Engineer: The target is a polymerase nucleotidyl transferase domain-containing protein: MGLEENIDQRLKRIKPTLQEKYHVSKIGYFGSFAREEQTEESDIDILVEFSKPIGLEFVSLKEYLEQELNRSVDLVTVKALKPQLKESILREVIYQ

The starting binder is an antibody Fv: VH: QITLKESGPTLVKPTQTLTLTCTFSGFSLTNSYRGVSWIRQPPGKALEWLASIWRDDNKYYNPSLKSRLTVTKDTSKNQVVLTMTNMDPVDTATYYCARDGITSLDYWGQGTLVTVSS VL: DIQMTQSPSSLSTSVGDRVTITCRASQDIDTYVAWYQQKPGKAPKLLIYDAGKLQSGVASRFSGSGSGTDFTFTISSLQPEDVATYFCQQVYSDSETFGQGTKLEIK

The predicted pose of the binder on its target:
């Protein structure tokens, strides 16, 4: 059994598609995966910023990331973060 | 799959203390960006947020009910407990627990009806 | 406390019609609004967050818009299964206040 790519390697590989198809300008992860506290049931918390609004393709991006990361993804923009969580998340996020 | 379920008494007498337990699976309060919220709904009436609790024991209460509410957690059992003192017939409602996610209340329990009467 | 005033309190309309429900916040809450559907005897279900973002698995006939104090929830073409009560909620502050609800019925 070979080693699986980690989140950093997978995000780096798909970054051209994220930029070209989904207009992603910045992407990172936070939460349990950033602190190495994840369990087998943990979702991956993904923080994104876009170069332009993408509308309903946001759901398609979430599904694409779930396929590429082989795990459930909670996808959120910086703007959509609850105000009380924003400072903590931004201190913790690991950007690619 | 994420689930939450409320448990506790369904009938409480006036002046008694209500204790409800939310048992959940599919997520953990060890993730500091997830919480559990308690919401109630009197029959035929609006939803009323009661309390929220997060990983670092950050707790928030509805200001109009704060003196009567306590929320606690047992992270190892995936449980959150709501305690509400001095119950009155006007507190008759369905009580829900829900996952308080990064943006909103994305998963809800089925609710439990609590009736307050003598 | 931030108050959310929802209107109308009830609405009766026909299958296929466009439905519009509004919420007004007592202060500027940017886009920190969520919308929930509650069918009779069931728990609420999240439909919309951040004023206009569709929750995964929710039908595209549901949409939301607005910022600041005025928010709109829309069903583009009403279906029979959309009979429910709809609630807005502000998530701007730690006190997560709900609107009074809008009961939607079919004529």
């Amino acid at each position: 059994m070979g080693l699986e790519e980690n989140i950093d390697q997978r995000l780096k590989r798909i970054k051209p598609t994220l930029q070209e198809k989904y207009h992603v300008s910045k992407i990172g992860y936070f939460g349990s995966f950033a602190r190495e506290e994840q369990t087998e049931e943990s979702d991956i918390d993904i923080l994104v910023e876009f170069s332009k609004p993408i509308g309903l393709e946001f759901v398609s991006l979430k599904e694409y990331l779930e396929q590429e990361l082989n795990r459930s993804v909670d996808l959120v923009t910086v703007k959509a973060l609850k105000p009380q969580l924003k400072e903590s998340i931004l201190r913790e996020v690991i950007y690619q | 799959q994420i689930t939450l379920k409320e448990s506790g008494p369904t009938l409480v007498k006036p002046t008694q203390t209500l204790t409800l337990t939310c048992t959940f699976s599919g997520f953990s309060l060890t993730n500091s960006y997830r919480g559990v919220s308690w919401i109630r709904q009197p029959p035929g009436k609006a939803l009323e947020w009661l309390a929220s609790i997060w990983r670092d024991d950050n707790k928030y209460y509805n200001p109009s009910l704060k003196s009567r509410l306590t929320v606690t957690k047992d992270t190892s059992k995936n449980q959150v407990v709501l305690t509400m003192t001095n119950m009155d017939p006007v507190d008759t409602a369905t009580y829900y627990c829900a996952r308080d996610g990064i943006t909103s209340l994305d998963y809800w329990g089925q609710g439990t009806l609590v009736t307050v009467s003598s | 406390d931030i108050q959310m005033t929802q209107s109308p309190s009830s609405l009766s309309t026909s299958v296929g019609d466009r439905v519009t429900i509004t919420c007004r916040a007592s202060q500027d809450i940017d886009t920190y609004v969520a919308w929930y559907q509650q069918k009779p005897g069931k728990a609420p279900k999240l439909l919309i967050y951040d004023a206009g973002k569709l929750q995964s698995g929710v039908a595209s006939r549901f949409s939301g818009s607005g910022s600041g104090t005025d928010f709109t929830f829309t069903i583009s073409s009403l279906q029979p299964e959309d009979v429910a009560t709809y609630f807005c909620q502000q998530v701007y502050s730690d006190s997560e206040t709900f609107g009074q609800g809008t009961k939607l019925e079919i004529k």

What does the site look like?

Analyst: It centres on target residues 74 to 92, with nearby Phe30, Arg35 and Asp45. The target offers hydrophobic side chains such as Val76, Leu81 and Leu85, acids such as Asp74 and Glu92, and the basic Lys79 and Lys82. Binder residues are marked HC for heavy chain or LC for light chain, numbered sequentially along each chain. Every structure and outcome here reflects a prediction model's view of the interface, not a laboratory measurement.

Engineer: HC Arg99, in CDR-H3, forms a salt bridge with target Asp74. What does Arg99→His do?

Analyst: The mutant scores below the parent sequence, meaning the best design so far. Histidine keeps no lasting contact with the target, probably because it is shorter and mostly uncharged. Arginine stays.

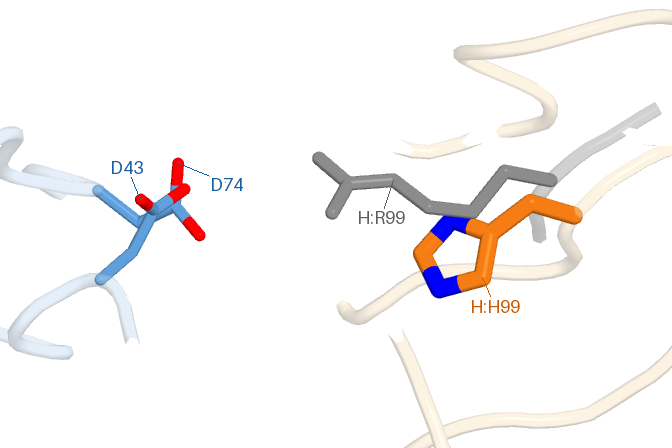
HC Arg99→His near target Asp43 and Asp74, with the old side chain gray, the new one orange and target residues blue. Throughout, dashed lines are the polar contacts of just the one model drawn; the text goes by what most predictions agree on, which may be fewer bonds.

Engineer: LC Asp50, in CDR-L2, rests against target Ala80. How about Asp50→Glu?

Analyst: It comes out behind in the prediction. Glutamate touches target Lys79 as well as Ala80, so the contacts do not explain the loss.

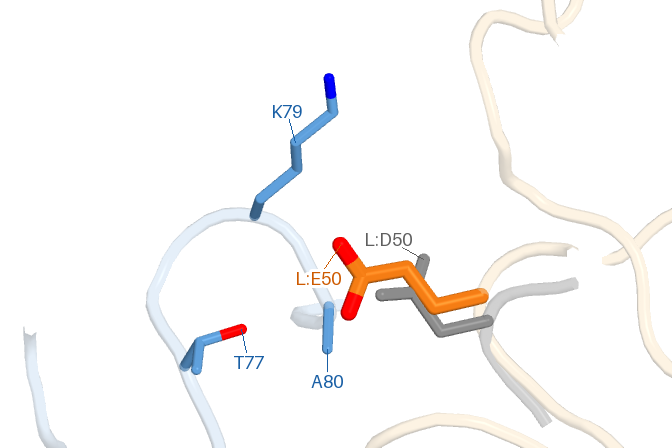
LC Asp50→Glu with target Thr77, Lys79 and Ala80.

Engineer: HC Gly101, in CDR-H3, just grazes target Lys82 and Leu85. What happens with Gly101→Gln?

Analyst: It is computed to be strongly unfavorable, and the binder can no longer be placed reliably on the target. The loop may need glycine's small size or backbone freedom, though there are no dependable contacts to check that against.

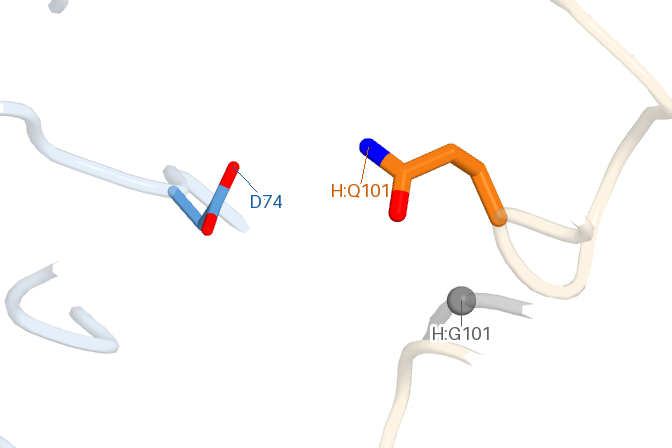
HC Gly101→Gln with target Asp74.

Engineer: LC Glu96, in CDR-L3, makes a salt bridge to target Lys82. And Glu96→Arg?

Analyst: That is predicted to destabilize the complex severely, leaving no trustworthy binding arrangement. Reversing the charge likely turns attraction to the lysine into repulsion, and the extra bulk may also hurt.

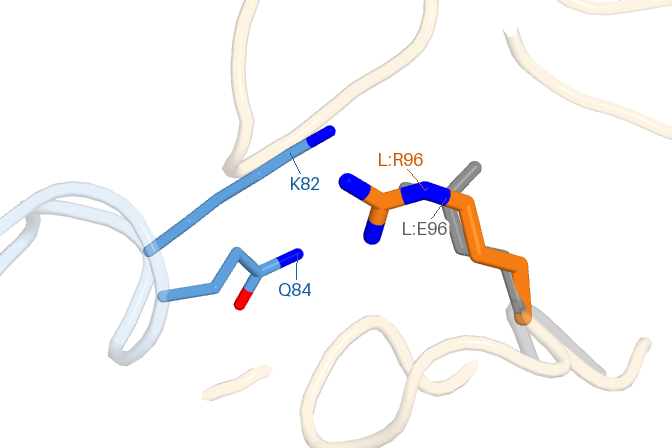
LC Glu96→Arg laid onto the parent's pose, with target Lys82 and Gln84.

Engineer: HC Thr103, in CDR-H3, sits against target Ala80. How does Thr103→Val compare?

Analyst: It scores about level with the parent sequence, so threonine stays. Valine has nearly the same shape and keeps the contact, suggesting that the hydroxyl contributes little.

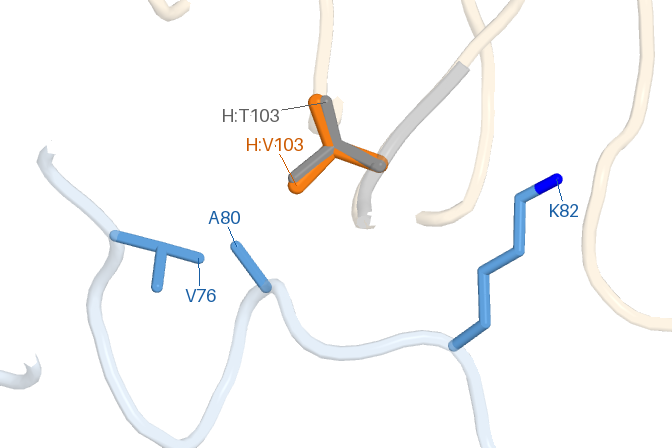
HC Thr103→Val with target Val76, Ala80 and Lys82.

Engineer: HC Arg55, in CDR-H2, lies close to target Arg35. What about Arg55→Tyr?

Analyst: This mutant comes out far ahead in the prediction and becomes the parent sequence. The tyrosine only brushes target Leu85 and Ser88. Elsewhere, HC Trp54 gains contact with target Lys82, and LC Asp94 loses its hydrogen bond to target Gln84. Since the new ring touches so little, the gain probably comes mainly from relieving repulsion between the positively charged arginines.

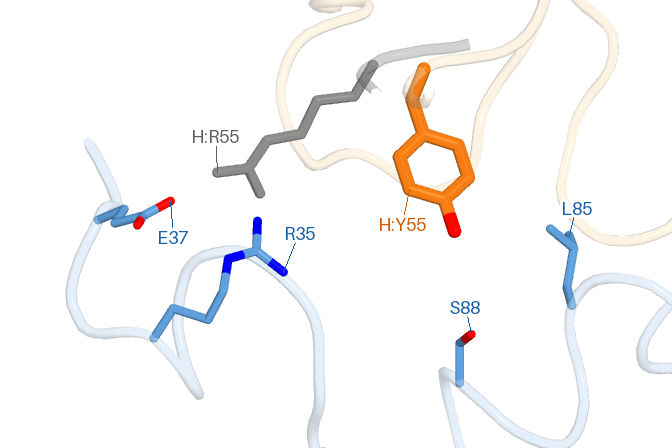
HC Arg55→Tyr with target Arg35, Glu37, Leu85 and Ser88.

Engineer: In the same loop, HC Tyr60 makes glancing contact with target Gln84. What does Tyr60→Phe give?

Analyst: The prediction is essentially unchanged, and the mutation is not kept. Phenylalanine has no persistent target contact, while LC Asp94 regains its hydrogen bond to target Gln84. The position appears peripheral.

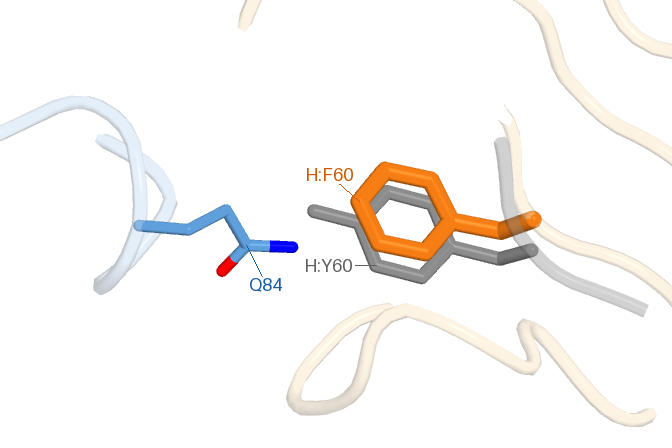
HC Tyr60→Phe with target Gln84.

Engineer: HC Tyr33, in CDR-H1, lies against target Phe30, Gly31, Ser88, Ile89 and Glu92, and hydrogen-bonds to that glutamate. How does Tyr33→Arg fare?

Analyst: It scores far below the parent sequence. Arginine forms a salt bridge with target Glu92 and still touches Ser88 and Ile89, and the bond from LC Asp94 to target Gln84 returns. But the arginine loses target Phe30 and Gly31 and brings positive charge near target Arg35. The salt bridge apparently cannot repay the lost aromatic packing and added repulsion.

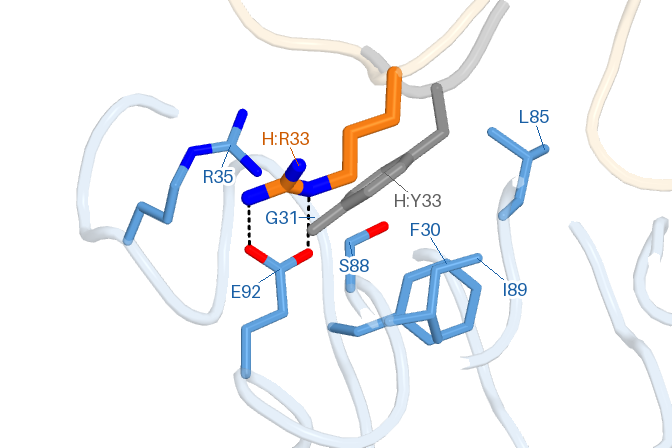
HC Tyr33→Arg with target Phe30, Gly31, Arg35, Ser88, Ile89 and Glu92.

Engineer: LC Asp30, in CDR-L1, is salt-bridged to target Lys79. What follows from Asp30→Glu?

Analyst: It is computed to be neutral, and aspartate stays. The longer glutamate holds no steady contact, which suggests this salt bridge is worth little.

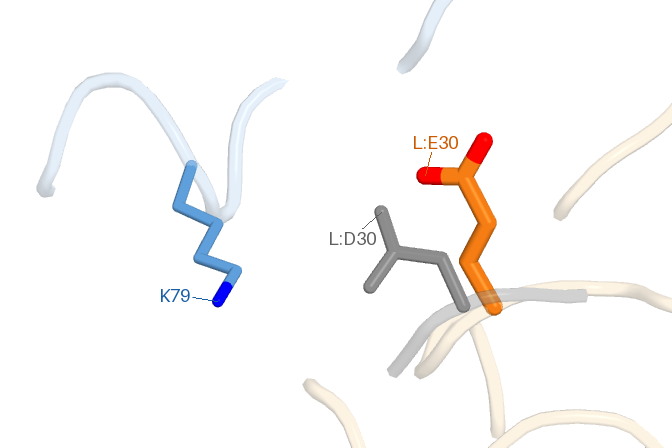
LC Asp30→Glu with target Lys79.

Engineer: Its neighbour LC Thr31 only skims target Lys79 in the current parent sequence. What about Thr31→Ser?

Analyst: The two score about the same, so threonine remains. Serine hydrogen-bonds to target Lys79, and LC Asp50 gains a salt bridge to that lysine. Such polar contacts may bring little net benefit because they replace interactions with water.

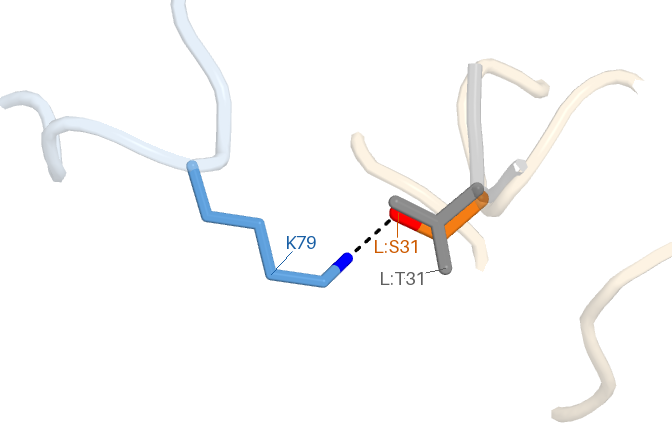
LC Thr31→Ser with target Lys79.

Engineer: And LC Thr31→Tyr, starting from that same light touch on target Lys79?

Analyst: It comes out far behind in the prediction. Tyrosine finds no stable partner on the target, LC Asp30 loses its salt bridge to target Lys79, and LC Lys53 picks up contact with target Phe58. LC Asp30→Glu loses the same bridge harmlessly, so that alone is an unlikely explanation. The bulky ring may instead disturb how the loop sits.

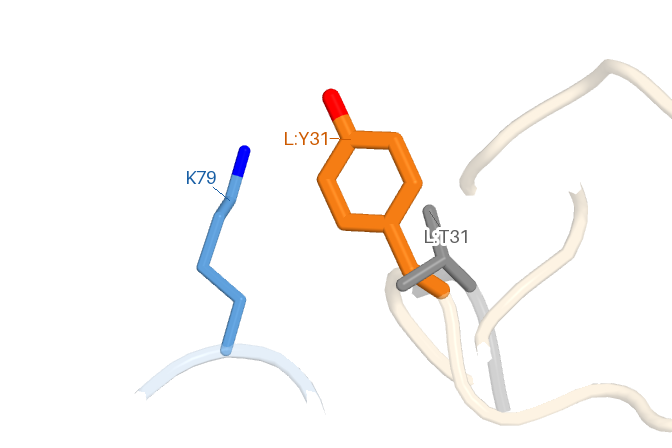
LC Thr31→Tyr with target Lys79.

Engineer: Back at HC Thr103, against target Ala80, what does Thr103→Met do?

Analyst: It is computed to be unfavorable. Methionine reaches target Val76 as well as Ala80, and LC Lys53 meets target Phe58, but HC Ile102 loses contact with target Leu81. Since valine is tolerated, the longer side chain plausibly crowds its neighbour out of position.

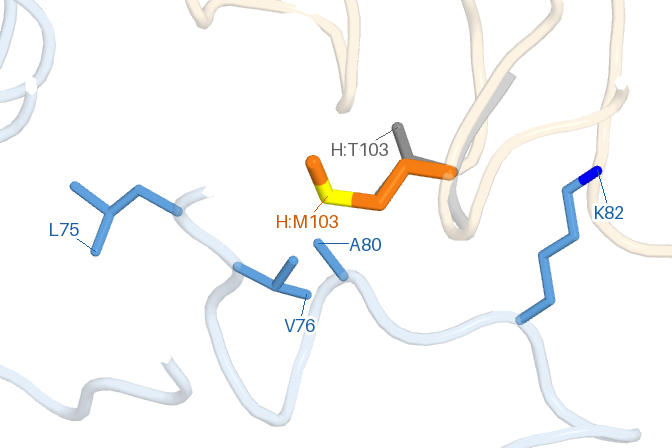
HC Thr103→Met with target Leu75, Val76, Ala80 and Lys82.

Engineer: LC Tyr32, in CDR-L1, hydrogen-bonds to target Lys86 and the backbone of Lys79 and Leu81, and leans on Leu81 and Pro83. How does Tyr32→Val do?

Analyst: It is predicted to destabilize the complex greatly. Valine keeps none of those contacts, although HC Thr103 now touches target Val76 and LC Lys53 touches target Phe58. A short, branched side chain probably cannot span the space the ring fills.

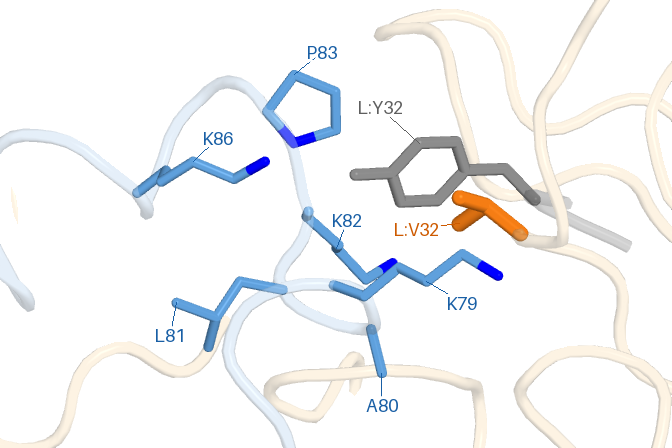
LC Tyr32→Val with target Lys79, Leu81, Pro83 and Lys86.

Engineer: HC Ile102, in CDR-H3, nestles among target Phe30, Leu81 and Leu85, with a backbone-to-backbone hydrogen bond to Lys82. What about Ile102→His?

Analyst: It comes out even in the prediction and is not carried forward. Histidine retains those contacts and adds target Asp45, while LC Val91 meets target Lys82. The ring seems to fit, with any extra contact perhaps offset by the cost of burying a polar group.

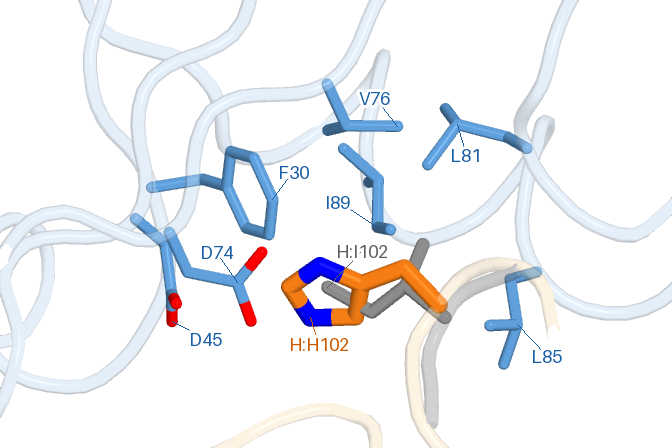
HC Ile102→His with target Phe30, Asp45, Leu81 and Leu85.

Engineer: From the same isoleucine contacts, what does HC Ile102→Leu give?

Analyst: It scores above the parent sequence and replaces it. Leucine keeps target Phe30, Leu81 and the backbone bond to Lys82, and trades Leu85 for Val76. LC Val91 gains contact with target Lys82, LC Tyr92 loses target Pro83, and HC Asp106 comes near the like-charged target Asp74. The LC Val91 contact also appears with histidine, so the likelier reason is that leucine's branching suits this hydrophobic patch better.

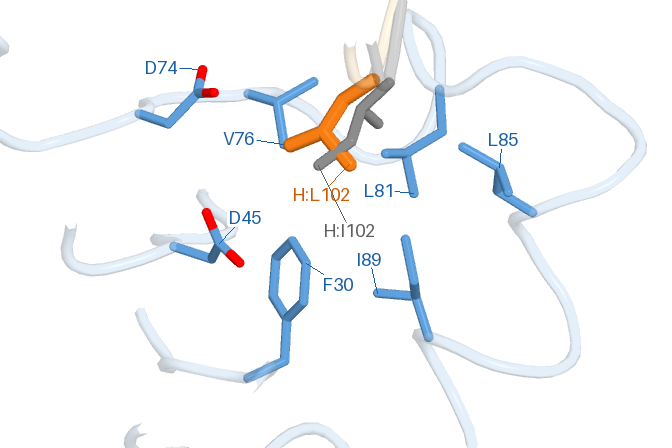
HC Ile102→Leu with target Phe30, Val76, Leu81 and Leu85.

Engineer: HC Asp100, also in CDR-H3, forms a salt bridge with target Lys82. How does Asp100→Ser compare?

Analyst: There is no clear predicted change, so aspartate stays. Serine only grazes the lysine, and LC Val91 loses its contact there. LC Glu96 may be enough to balance the lysine's charge.

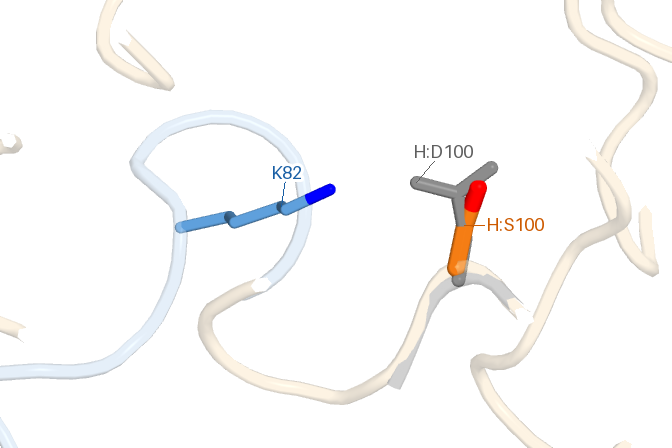
HC Asp100→Ser with target Lys82.

Engineer: LC Tyr32 now rests on target Pro83 and still hydrogen-bonds to Lys86 and the backbone of Lys79 and Leu81. What happens with Tyr32→Phe?

Analyst: It scores on a par with the parent sequence, and tyrosine is retained. Phenylalanine gives up the hydrogen bonds but stays against target Pro83. Set beside the valine mutant, this suggests that the ring matters much more than its hydroxyl.

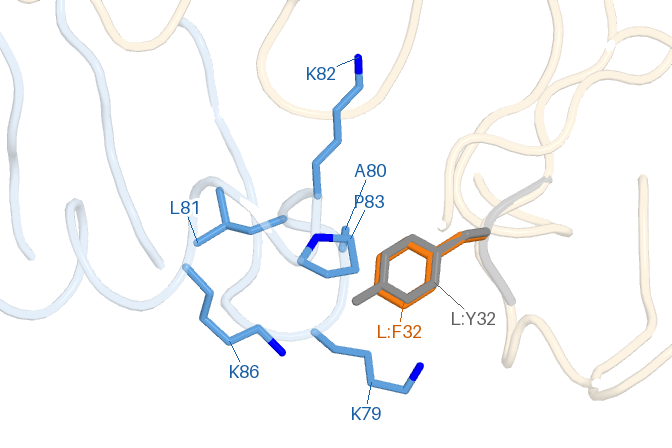
LC Tyr32→Phe with target Lys79, Leu81, Pro83 and Lys86.

Engineer: Which design ranks highest overall?

Analyst: The one carrying HC Arg55→Tyr and HC Ile102→Leu, which scores far above the start and has a confidently predicted interface: VH: QITLKESGPTLVKPTQTLTLTCTFSGFSLTNSYRGVSWIRQPPGKALEWLASIWYDDNKYYNPSLKSRLTVTKDTSKNQVVLTMTNMDPVDTATYYCARDGLTSLDYWGQGTLVTVSS VL: DIQMTQSPSSLSTSVGDRVTITCRASQDIDTYVAWYQQKPGKAPKLLIYDAGKLQSGVASRFSGSGSGTDFTFTISSLQPEDVATYFCQQVYSDSETFGQGTKLEIK

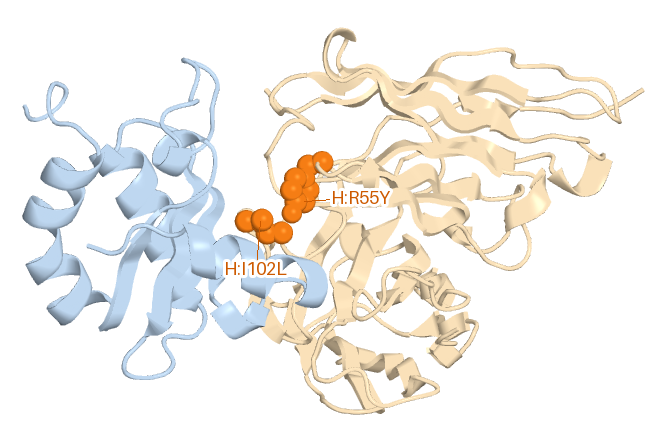
The whole final complex, with the target pale blue, the binder pale orange, and HC Tyr55 and HC Leu102 as orange spheres.

Engineer: So what does this target want from a binder?

Analyst: The predictions favor hydrophobic and aromatic packing flanked by matched charges. Leucine is the preferred residue of those tried at HC 102, against target Phe30, Val76 and Leu81. HC Tyr33 covers target Phe30 and the helix from Leu85 to Glu92, and an aromatic ring at LC 32 covers target Pro83. Arginine is favored at HC 99 opposite target Asp74, as is glutamate at LC 96 opposite target Lys82. HC Arg34 also pairs with target Asp45 and Asp74, and HC Trp54 lies against target Lys82, Gln84 and Leu85, though no mutant tests either.

The predictions disfavor positive charge near target Arg35 or Lys82, and prefer uncharged tyrosine to arginine at HC 55. They also favor keeping glycine at HC 101, aspartate at LC 50, and small side chains at HC 103 and LC 31. The salt bridges from LC Asp30 and HC Asp100 each look dispensable, and lengthening a side chain to touch more of the target is no guarantee of a predicted gain.